The target is FdhE, a bacterial formate dehydrogenase accessory protein. Its site combines largely hydrophobic helices with neighbouring strands and loops that carry several charged side chains.

Target sequence: MYIPENDLPADLRAIEASLDRAREELPALNSLLEAFGPLLVERTRLRHEAPGWSGPAPVVDADRFCQGVFLLADAGFEDMSAHLPEAAHRLLPLLMRSFPALAQELNALNAAIETGALAPEVLAAAGFGEIITVPQVNAETLSFAAAELVRPFVERQAQDLAQKVKDLPWRQTNCPVCGGSPNMSILRRTYDESEYIQAHGGRRFLRCSSCASEWPYKRVSCPACGCEEPDELVVLRDAARPHERADACHRCHTFLLCLDTGELIDLPDPGRGGPDHAAARPPGPAAGLRASGQAPLERPPGGVRRKDSSS

The starting design, a 69-residue minibinder: MDEKIREELKGKLKKVSKNDNKLKIEIAKILFSDDPELREIRSYFLFAFLYSPSDMFFRLMKKQILEKL

Predicted structure:
Amino acid sequence: MYIPENDLPADLRAIEASLDRAREELPALNSLLEAFGPLLVERTRLRHEAPGWSGPAPVVDADRFCQGVFLLADAGFEDMSAHLPEAAHRLLPLLMRSFPALAQELNALNAAIETGALAPEVLAAAGFGEIITVPQVNAETLSFAAAELVRPFVERQAQDLAQKVKDLPWRQTNCPVCGGSPNMSILRRTYDESEYIQAHGGRRFLRCSSCASEWPYKRVSCPACGCEEPDELVVLRDAARPHERADACHRCHTFLLCLDTGELIDLPDPGRGGPDHAAARPPGPAAGLRASGQAPLERPPGGVRRKDSSS
Amino acid sequence: MDEKIREELKGKLKKVSKNDNKLKIEIAKILFSDDPELREIRSYFLFAFLYSPSDMFFRLMKKQILEKL
């Protein structure tokens, strides 16, 4: 497990620096960055403010874990429903700015939360994939918004829980904390790696689409189908931006964005301002094209106070 | 950006679904070209998805990019 430091000022500076660079470099997309930036900042603040894992740590059965049973398989995340009305108050207006096409539905959702017509516990369940109905809100929009509302709390709890399994072997493609699917890979140079591995871009980690946990994974393999044939595995890169790459598998046709943090440390960028402070410690959750159309689990991660959620 | 490449990217983004893995690879090959404008669009996706990894988030972001292309 990669364990990030919980440093809000550093995380916020990294977001602001990245937004400033993007505004200078692609003015045609500047309106999108202005609509999206406040959402990124507020999600980071909420994650930092969120209660961590407060109860007894889940008992780690090392044999079950090493056989691929993720940490929260039997328990799920601690209940965050009491915090969702405030999260909705802070995030739904920003989601409307980021995604204007959803504004009418998100307004209806916000009204249902504020009036009490949608209970916080039901909203939390929707964030973990339970299908619910809210008048004037499309089911996909509701599922998306509810997932975005629970995400800061899920990420904070997962950050605390990652310490419990950091020294245990995990060889699965799903998240060792919440069982979620990866959406991105990250290359990191770590002190426990050989000089040869560090010189070749460091260790590969997969990043959970749901809880942002990072776990080690074999570099020369498809995380979706396990293919290790070099002829089927393609690396897409741009020499002008060597920290940005993608890995594709021609066997299962999975595509995964990859951030090479080793290239951020020494990347020359004379026209773009100061160094990228995210180089050794990228902020927040990662995003990209869907890693697989055939995820092992069609589900919310781990659930809330339930072992299983309906999928 | 070459107008031919712009129209190809538009067409593929309009067609892509979460289950069309072949089309996702074709889009990725376009985004990882030497064209500076495509490079910045790619960087925008990477930056945006550092903070929200959901399929719905990606689809909404691509829809907004399509409106600008």
């Amino acid at each position: 497990m990669y364990i990030p430091e919980n440093d809000l000022p550093a995380d916020l500076r990294a977001i602001e620096a990245s937004l400033d660079r993007a505004r200078e470099e692609l003015p045609a997309l500047n309106s999108l960055l202005e609509a999206f930036g406040p959402l990124l900042v507020e999600r980071t603040r909420l994650r930092h403010e969120a209660p961590g894992w407060s109860g007894p740590a889940p008992v780690v059965d090392a044999d079950r874990f090493c056989q691929g049973v993720f940490l929260l398989a039997d328990a799920g995340f601690e209940d965050m429903s009491a915090h969702l009305p405030e999260a909705a108050h802070r995030l739904l207006p920003l989601l409307m700015r980021s995604f204007p096409a959803l504004a009418q539905e998100l307004n209806a959702l916000n009204a249902a939360i504020e009036t009490g017509a949608l209970a916080p516990e039901v909203l939390a369940a929707a964030g973990f994939g339970e299908i619910i109905t809210v008048p004037q809100v499309n089911a996909e929009t509701l599922s998306f918004a509810a997932a975005e509302l629970v995400r800061p709390f899920v990420e904070r709890q997962a950050q605390d829980l990652a310490q419990k399994v950091k020294d245990l072997p995990w060889r699965q493609t799903n998240c060792p904390v919440c069982g979620g699917s990866p959406n991105m890979s990250i290359l990191r140079r770590t002190y426990d790696e050989s000089e040869y591995i560090q010189a070749h871009g460091g260790r590969r980690f997969l990043r959970c689409s749901s809880c942002a946990s990072e776990w080690p994974y074999k570099r020369v393999s498809c995380p979706a189908c396990g293919c290790e044939e070099p002829d089927e595995l393609v690396v897409l890169r741009d020499a002008a931006r060597p920290h940005e790459r993608a890995d594709a598998c021609h066997r299962c046709h999975t595509f995964l964005l990859c951030l090479d943090t080793g290239e951020l440390i020494d990347l020359p960028d004379p026209g773009r301002g100061g160094p990228d402070h995210a180089a050794a410690r990228p902020p927040g959750p990662a995003a990209g094209l869907r890693a697989s159309g055939q995820a092992p689990l069609e589900r919310p991660p781990g659930g809330v106070r339930r072992k299983d959620s309906s999928s | 950006m070459d107008e031919k490449i712009r129209e190809e990217l538009k067409g593929k983004l309009k067609k892509v679904s979460k289950n069309d893995n072949k089309l996702k690879i074709e889009i990725a090959k376009i985004l990882f070209s030497d064209d500076p404008e495509l490079r910045e669009i790619r960087s925008y996706f990477l930056f945006a998805f550092l903070y929200s990894p959901s399929d719905m988030f990606f689809r909404l972001m691509k829809k907004q990019i399509l409106e600008k292309l």

All structures and outcomes here are computed, not measured, and real binding may differ.

## Trial 1

Does swapping arginine 42 to tyrosine and serine 54 to valine strengthen binding over the starting design?

No, predicted binding weakens greatly. Binder Arg42 forms salt bridges with target Asp238 and Glu244, while binder Ser54 grazes target Phe144. The variant cannot be placed reliably, so contacts cannot show which swap is responsible.

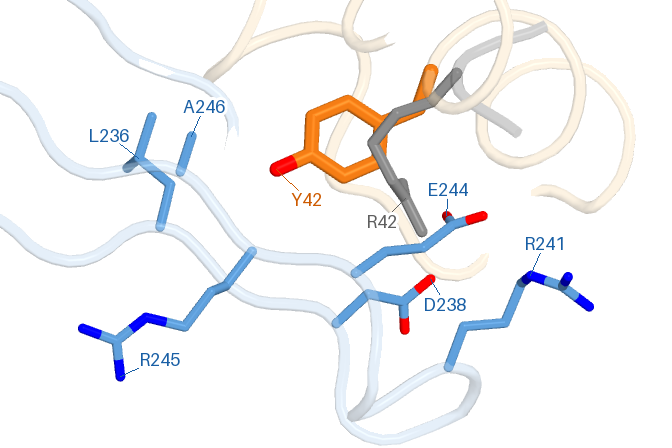
Arginine 42 to tyrosine, overlaid on the earlier pose, with the old side chain gray, the new orange, and target residues including Asp238 and Glu244 blue. Each close-up shows one of several predicted models, with close polar atoms joined by dashes; the text follows the consensus of the predictions, so the two can differ.

## Trial 2

After swapping serine 52 to threonine, does binding go down?

No, it is predicted to stay about level. The pose shifts, and this loop residue goes from brushing target Arg43 to resting against it. The extra methyl group seems to fit but add little.

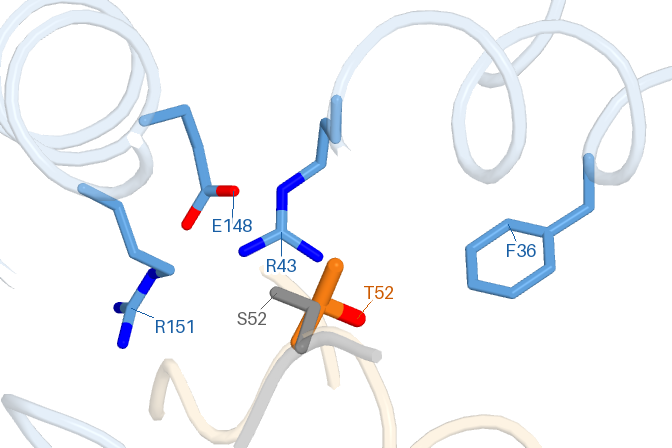
Serine 52 to threonine, near target Arg43, Glu148 and Arg151.

## Trial 3

What is the effect of lysine 24 to aspartate with phenylalanine 57 to leucine?

Neutral: modelled binding is essentially unaltered. Binder Leu57 keeps target Phe99 but trades Phe36 and Phe144 for Leu102. Binder Asp24 skims target His253 and Phe255, where lysine has no lasting contact. In the shifted pose, a backbone hydrogen bond from binder Leu23 to target Phe255 may offset the losses.

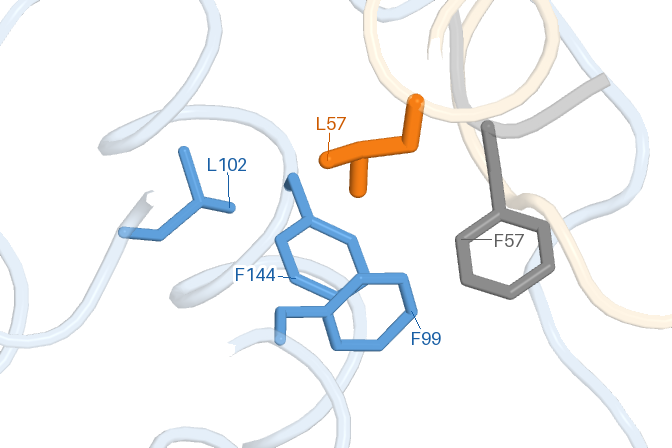
Phenylalanine 57 to leucine, among target Phe99, Leu102 and Phe144.

## Trial 4

What's the verdict on isoleucine 41 to leucine with methionine 61 to valine?

Unfavourable, with weaker predicted binding. The two positions lose their light contacts with target Leu29 and Phe99, respectively, and binder Phe57 leaves target Phe36 as the pose moves. Looser hydrophobic packing is a plausible cause, though neither swap is isolated.

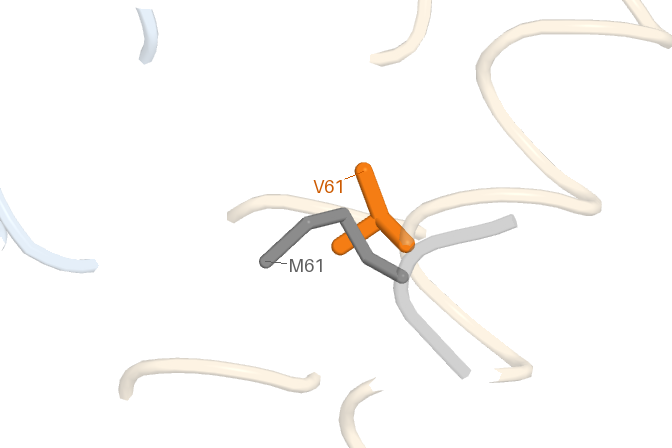
Methionine 61 to valine, with no target residue close enough to draw.

## Trial 5

Does tyrosine 44 to phenylalanine with methionine 56 to glutamine bring stronger binding?

No; predicted binding roughly matches the running best. Without its hydroxyl, the ring at 44 still lies against target Leu29 and Leu32. Polar Gln56 gives up methionine's packing with target Leu102, Glu140 and Phe144, but binder Pro53 settles onto target Phe99 and Leu102, perhaps compensating.

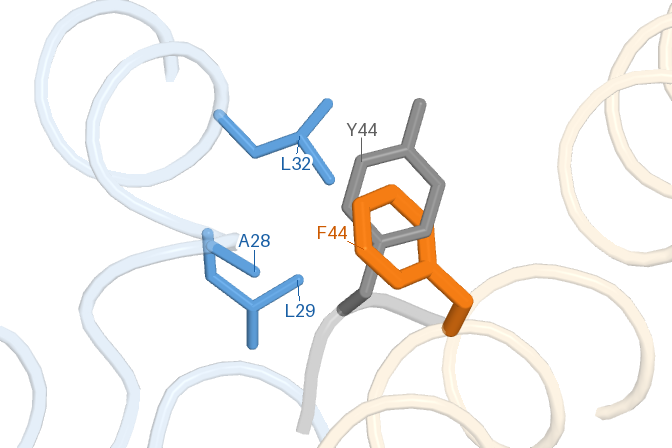
Tyrosine 44 to phenylalanine, beside target Ala28, Leu29 and Leu32.

## Trial 6

With tyrosine 44 to phenylalanine and alanine 48 to leucine, does binding drop?

No, it is expected to hold about steady. Binder Phe44 again meets target Leu29 and Leu32, suggesting that the ring supplies the packing. Binder Leu48, although larger, loses alanine's faint contact with target Phe36 and finds no stable partner.

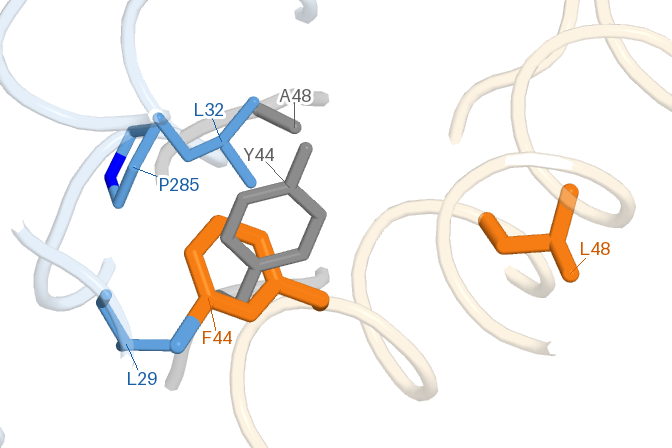
Tyrosine 44 to phenylalanine and alanine 48 to leucine, with target Leu29, Leu32 and Pro285.

## Trial 7

How does proline 53 to tryptophan affect binding?

Unfavourably: computed binding suffers. Proline only brushes target Arg151, whereas tryptophan leans on target Arg281 in a shifted pose. That added contact does not explain the decline; the binder's loop may need proline's rigidity or compactness.

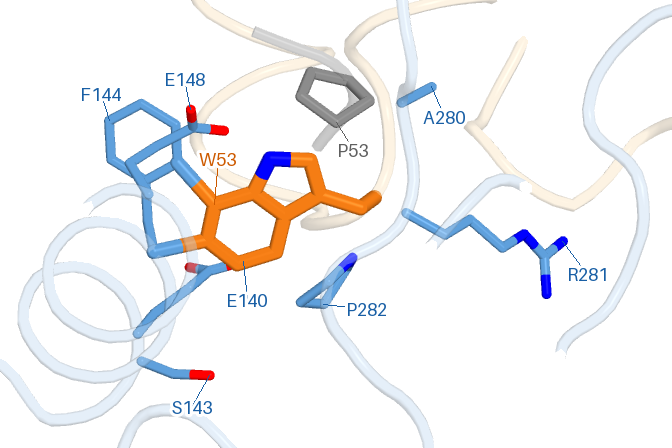
Proline 53 to tryptophan, near target Phe144, Glu148 and Arg281.

## Trial 8

What's the verdict on arginine 42 to leucine with leucine 50 to threonine?

Favourable: predicted binding improves greatly, and both swaps enter the running best. Binder Leu42 still touches target Asp238, giving up two salt bridges but also arginine's likely repulsion from target Arg241. Position 50 trades packing with target Met184 for a backbone hydrogen bond to Asn183. The pose shifts, and binder Asp34 gains a hydrogen bond to the backbone of target Ala239. Either swap could drive the gain, but those salt bridges appear dispensable.

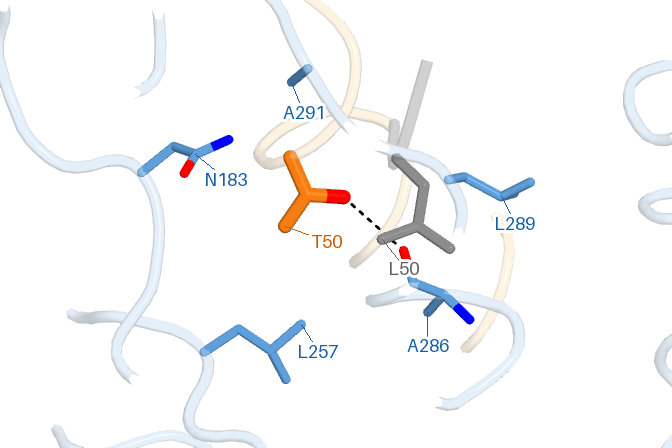
Leucine 50 to threonine, near target Asn183 and Leu257.

## Trial 9

Does tyrosine 51 to leucine give stronger binding than the new running best?

No, modelled binding weakens sharply. Binder Tyr51 nestles against target Leu39, Leu40, Arg43 and Glu148, hydrogen bonding to Glu148 and, through its backbone, to Arg151. Leucine loses all of this and only grazes target Ala295 and Pro296. Hydrophobicity alone seems insufficient at this partly charged patch.

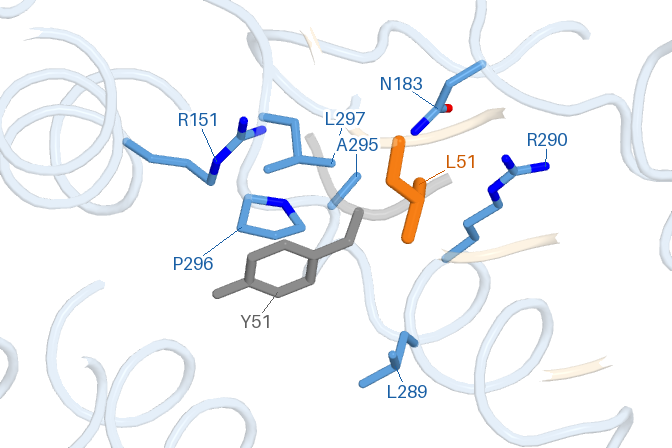
Tyrosine 51 to leucine, with target Arg151, Ala295 and Pro296.

## Trial 10

After swapping aspartate 34 to glutamine, does binding fall?

No, the prediction stays about level, so aspartate remains. Glutamine removes a negative charge beside target Asp238 and hydrogen bonds to the backbone of target Arg237 as well as Ala239. The contacts do not explain why this brings no gain.

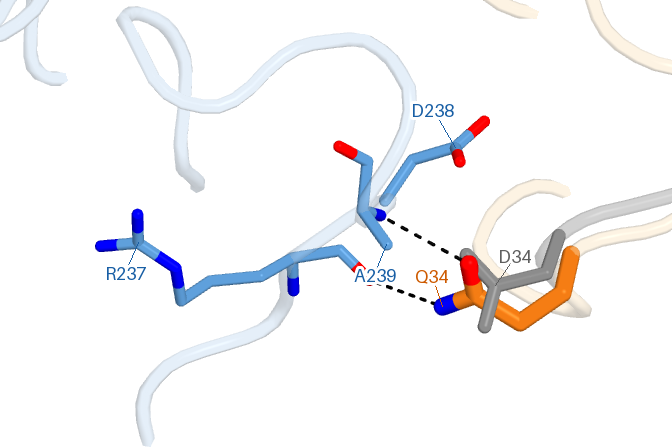
Aspartate 34 to glutamine, beside target Arg237, Asp238 and Ala239.

## Trial 11

What effect does asparagine 21 to phenylalanine have?

An unfavourable one: predicted binding suffers badly. Position 21 moves from target His253 to Ala248. Binder Lys22 and Ile25 also lose His253, suggesting that the bulky ring displaces their helix along the target's strands.

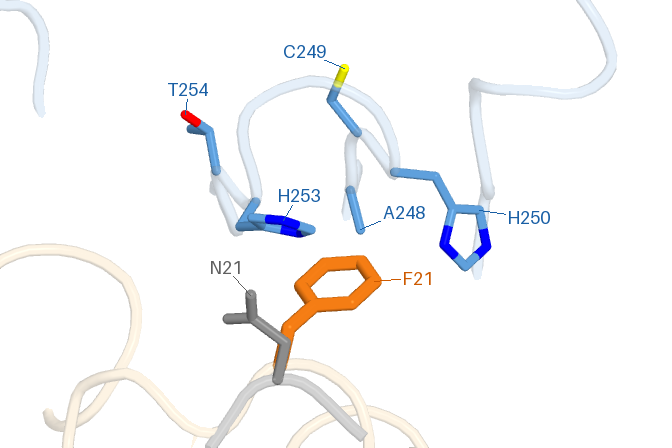
Asparagine 21 to phenylalanine, near target Ala248, His253 and Thr254.

## Trial 12

What's the verdict on threonine 50 to tryptophan with lysine 68 to serine?

Unfavourable, with much weaker binding expected. Binder Trp50 keeps the backbone bond to target Asn183 and adds contacts with Leu289, Arg290 and Ala291, while position 68 loses a faint touch on target Ser31. Elsewhere, binder Asp34 loses its bond to target Ala239. Tryptophan's bulk may disturb the wider fit, though its effect cannot be separated from serine's.

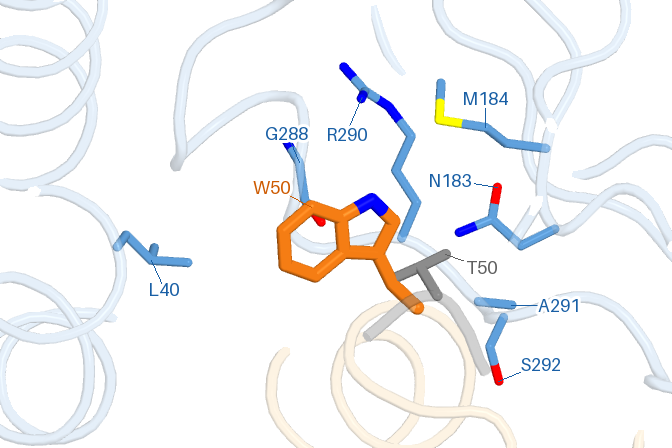
Threonine 50 to tryptophan, near target Asn183, Arg290 and Ala291.

## Trial 13

Does arginine 39 to valine with tyrosine 51 to glutamine tighten binding?

No, computed binding weakens. Binder Val39 cannot keep arginine's salt bridge to target Asp238. Binder Gln51 leaves tyrosine's patch and merely skims other target residues, including Asn183 and Phe255. Both losses may matter, and glutamine, like leucine, fails to reproduce tyrosine's contacts.

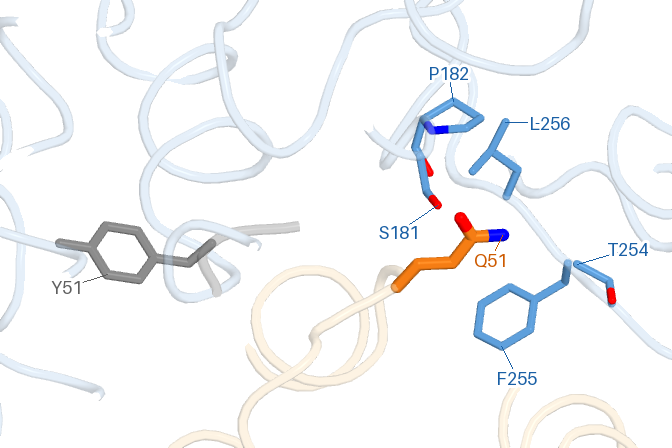
Tyrosine 51 to glutamine, near target Pro182, Thr254 and Phe255.

## Trial 14

After swapping isoleucine 25 to leucine, does binding go down?

No, it is predicted to go up, and the swap joins the running best. Leucine keeps target His253 and Phe255 while releasing Thr254, and binder Lys29 gains a hydrogen bond to target His250. Moving the side chain's branch away from the backbone may seat the helix better.

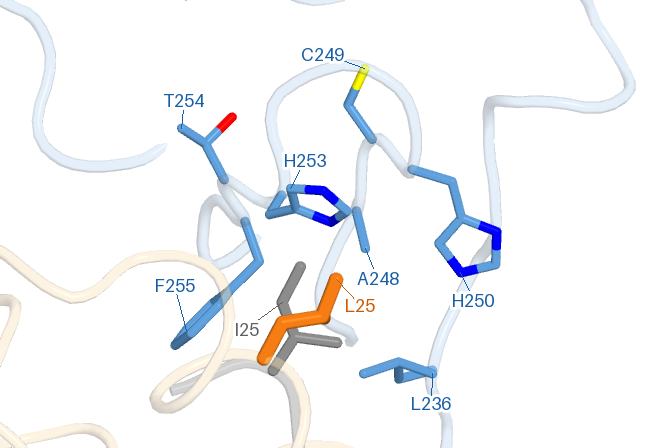
Isoleucine 25 to leucine, beside target His250, His253 and Phe255.

## Trial 15

What is the effect of lysine 29 to glutamate with phenylalanine 49 to asparagine?

Favourable: modelled binding improves, and both swaps are kept. Like lysine, binder Glu29 lies against target Leu236 and hydrogen bonds to His250. Binder Asn49 retains the contact with target Phe255. Glutamate may suit the histidine better, but such similar contacts leave the cause unresolved.

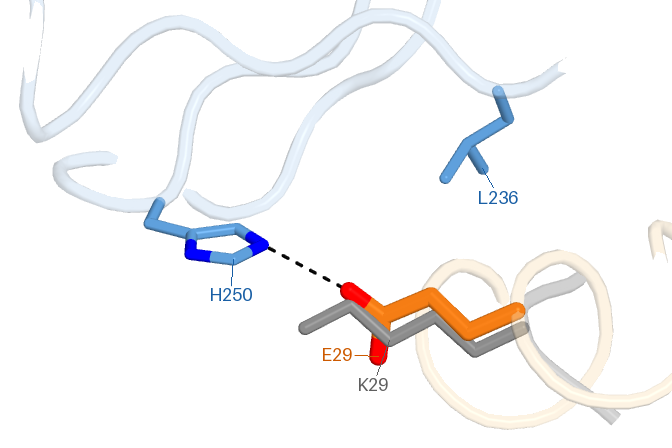
Lysine 29 to glutamate, beside target Leu236 and His250.

## The overall best

The design from trial 15 ranks highest, with far better predicted binding than the start. It carries Leu25, Glu29, Leu42, Asn49 and Thr50.

Its sequence: MDEKIREELKGKLKKVSKNDNKLKLEIAEILFSDDPELREILSYFLFANTYSPSDMFFRLMKKQILEKL

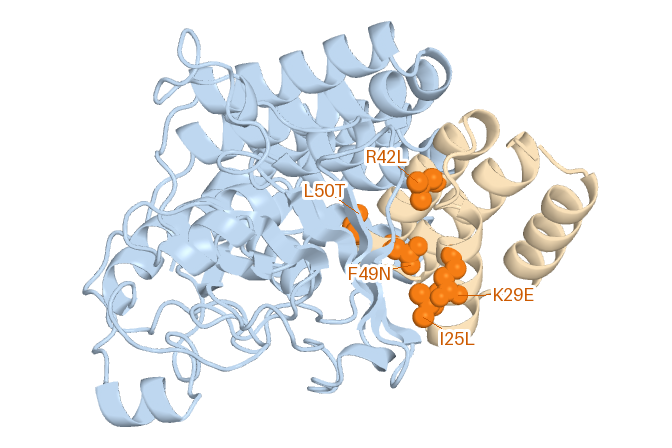
The final complex, with the target pale blue, the binder pale orange, and side chains that differ from the start as orange spheres.

## What does this target want from a binder?

Along the target's strands, the predictions favor leucine at binder position 25 against His253 and Phe255, a compact residue at 21, and a hydrogen-bonding partner for target His250 at 29. Binder Glu29 with Asn49, and Leu42 with Thr50, are favored as pairs. Binder Phe32 and Arg39 engage the loop around target Asp238.

On the target's helices, the predictions favor tyrosine at binder position 51, which finally packs against target Phe144 and hydrogen bonds to Arg43 and Glu148. Aromatic or aliphatic side chains at binder positions 44, 47, 56, 57, 60 and 61 cover the hydrophobic surface, with some latitude at 44, 56 and 57.

The predictions argue against replacing binder Tyr51 or placing large rings at 21 and 53. Rings at 42 and 50 also look risky, though that evidence comes only from paired swaps.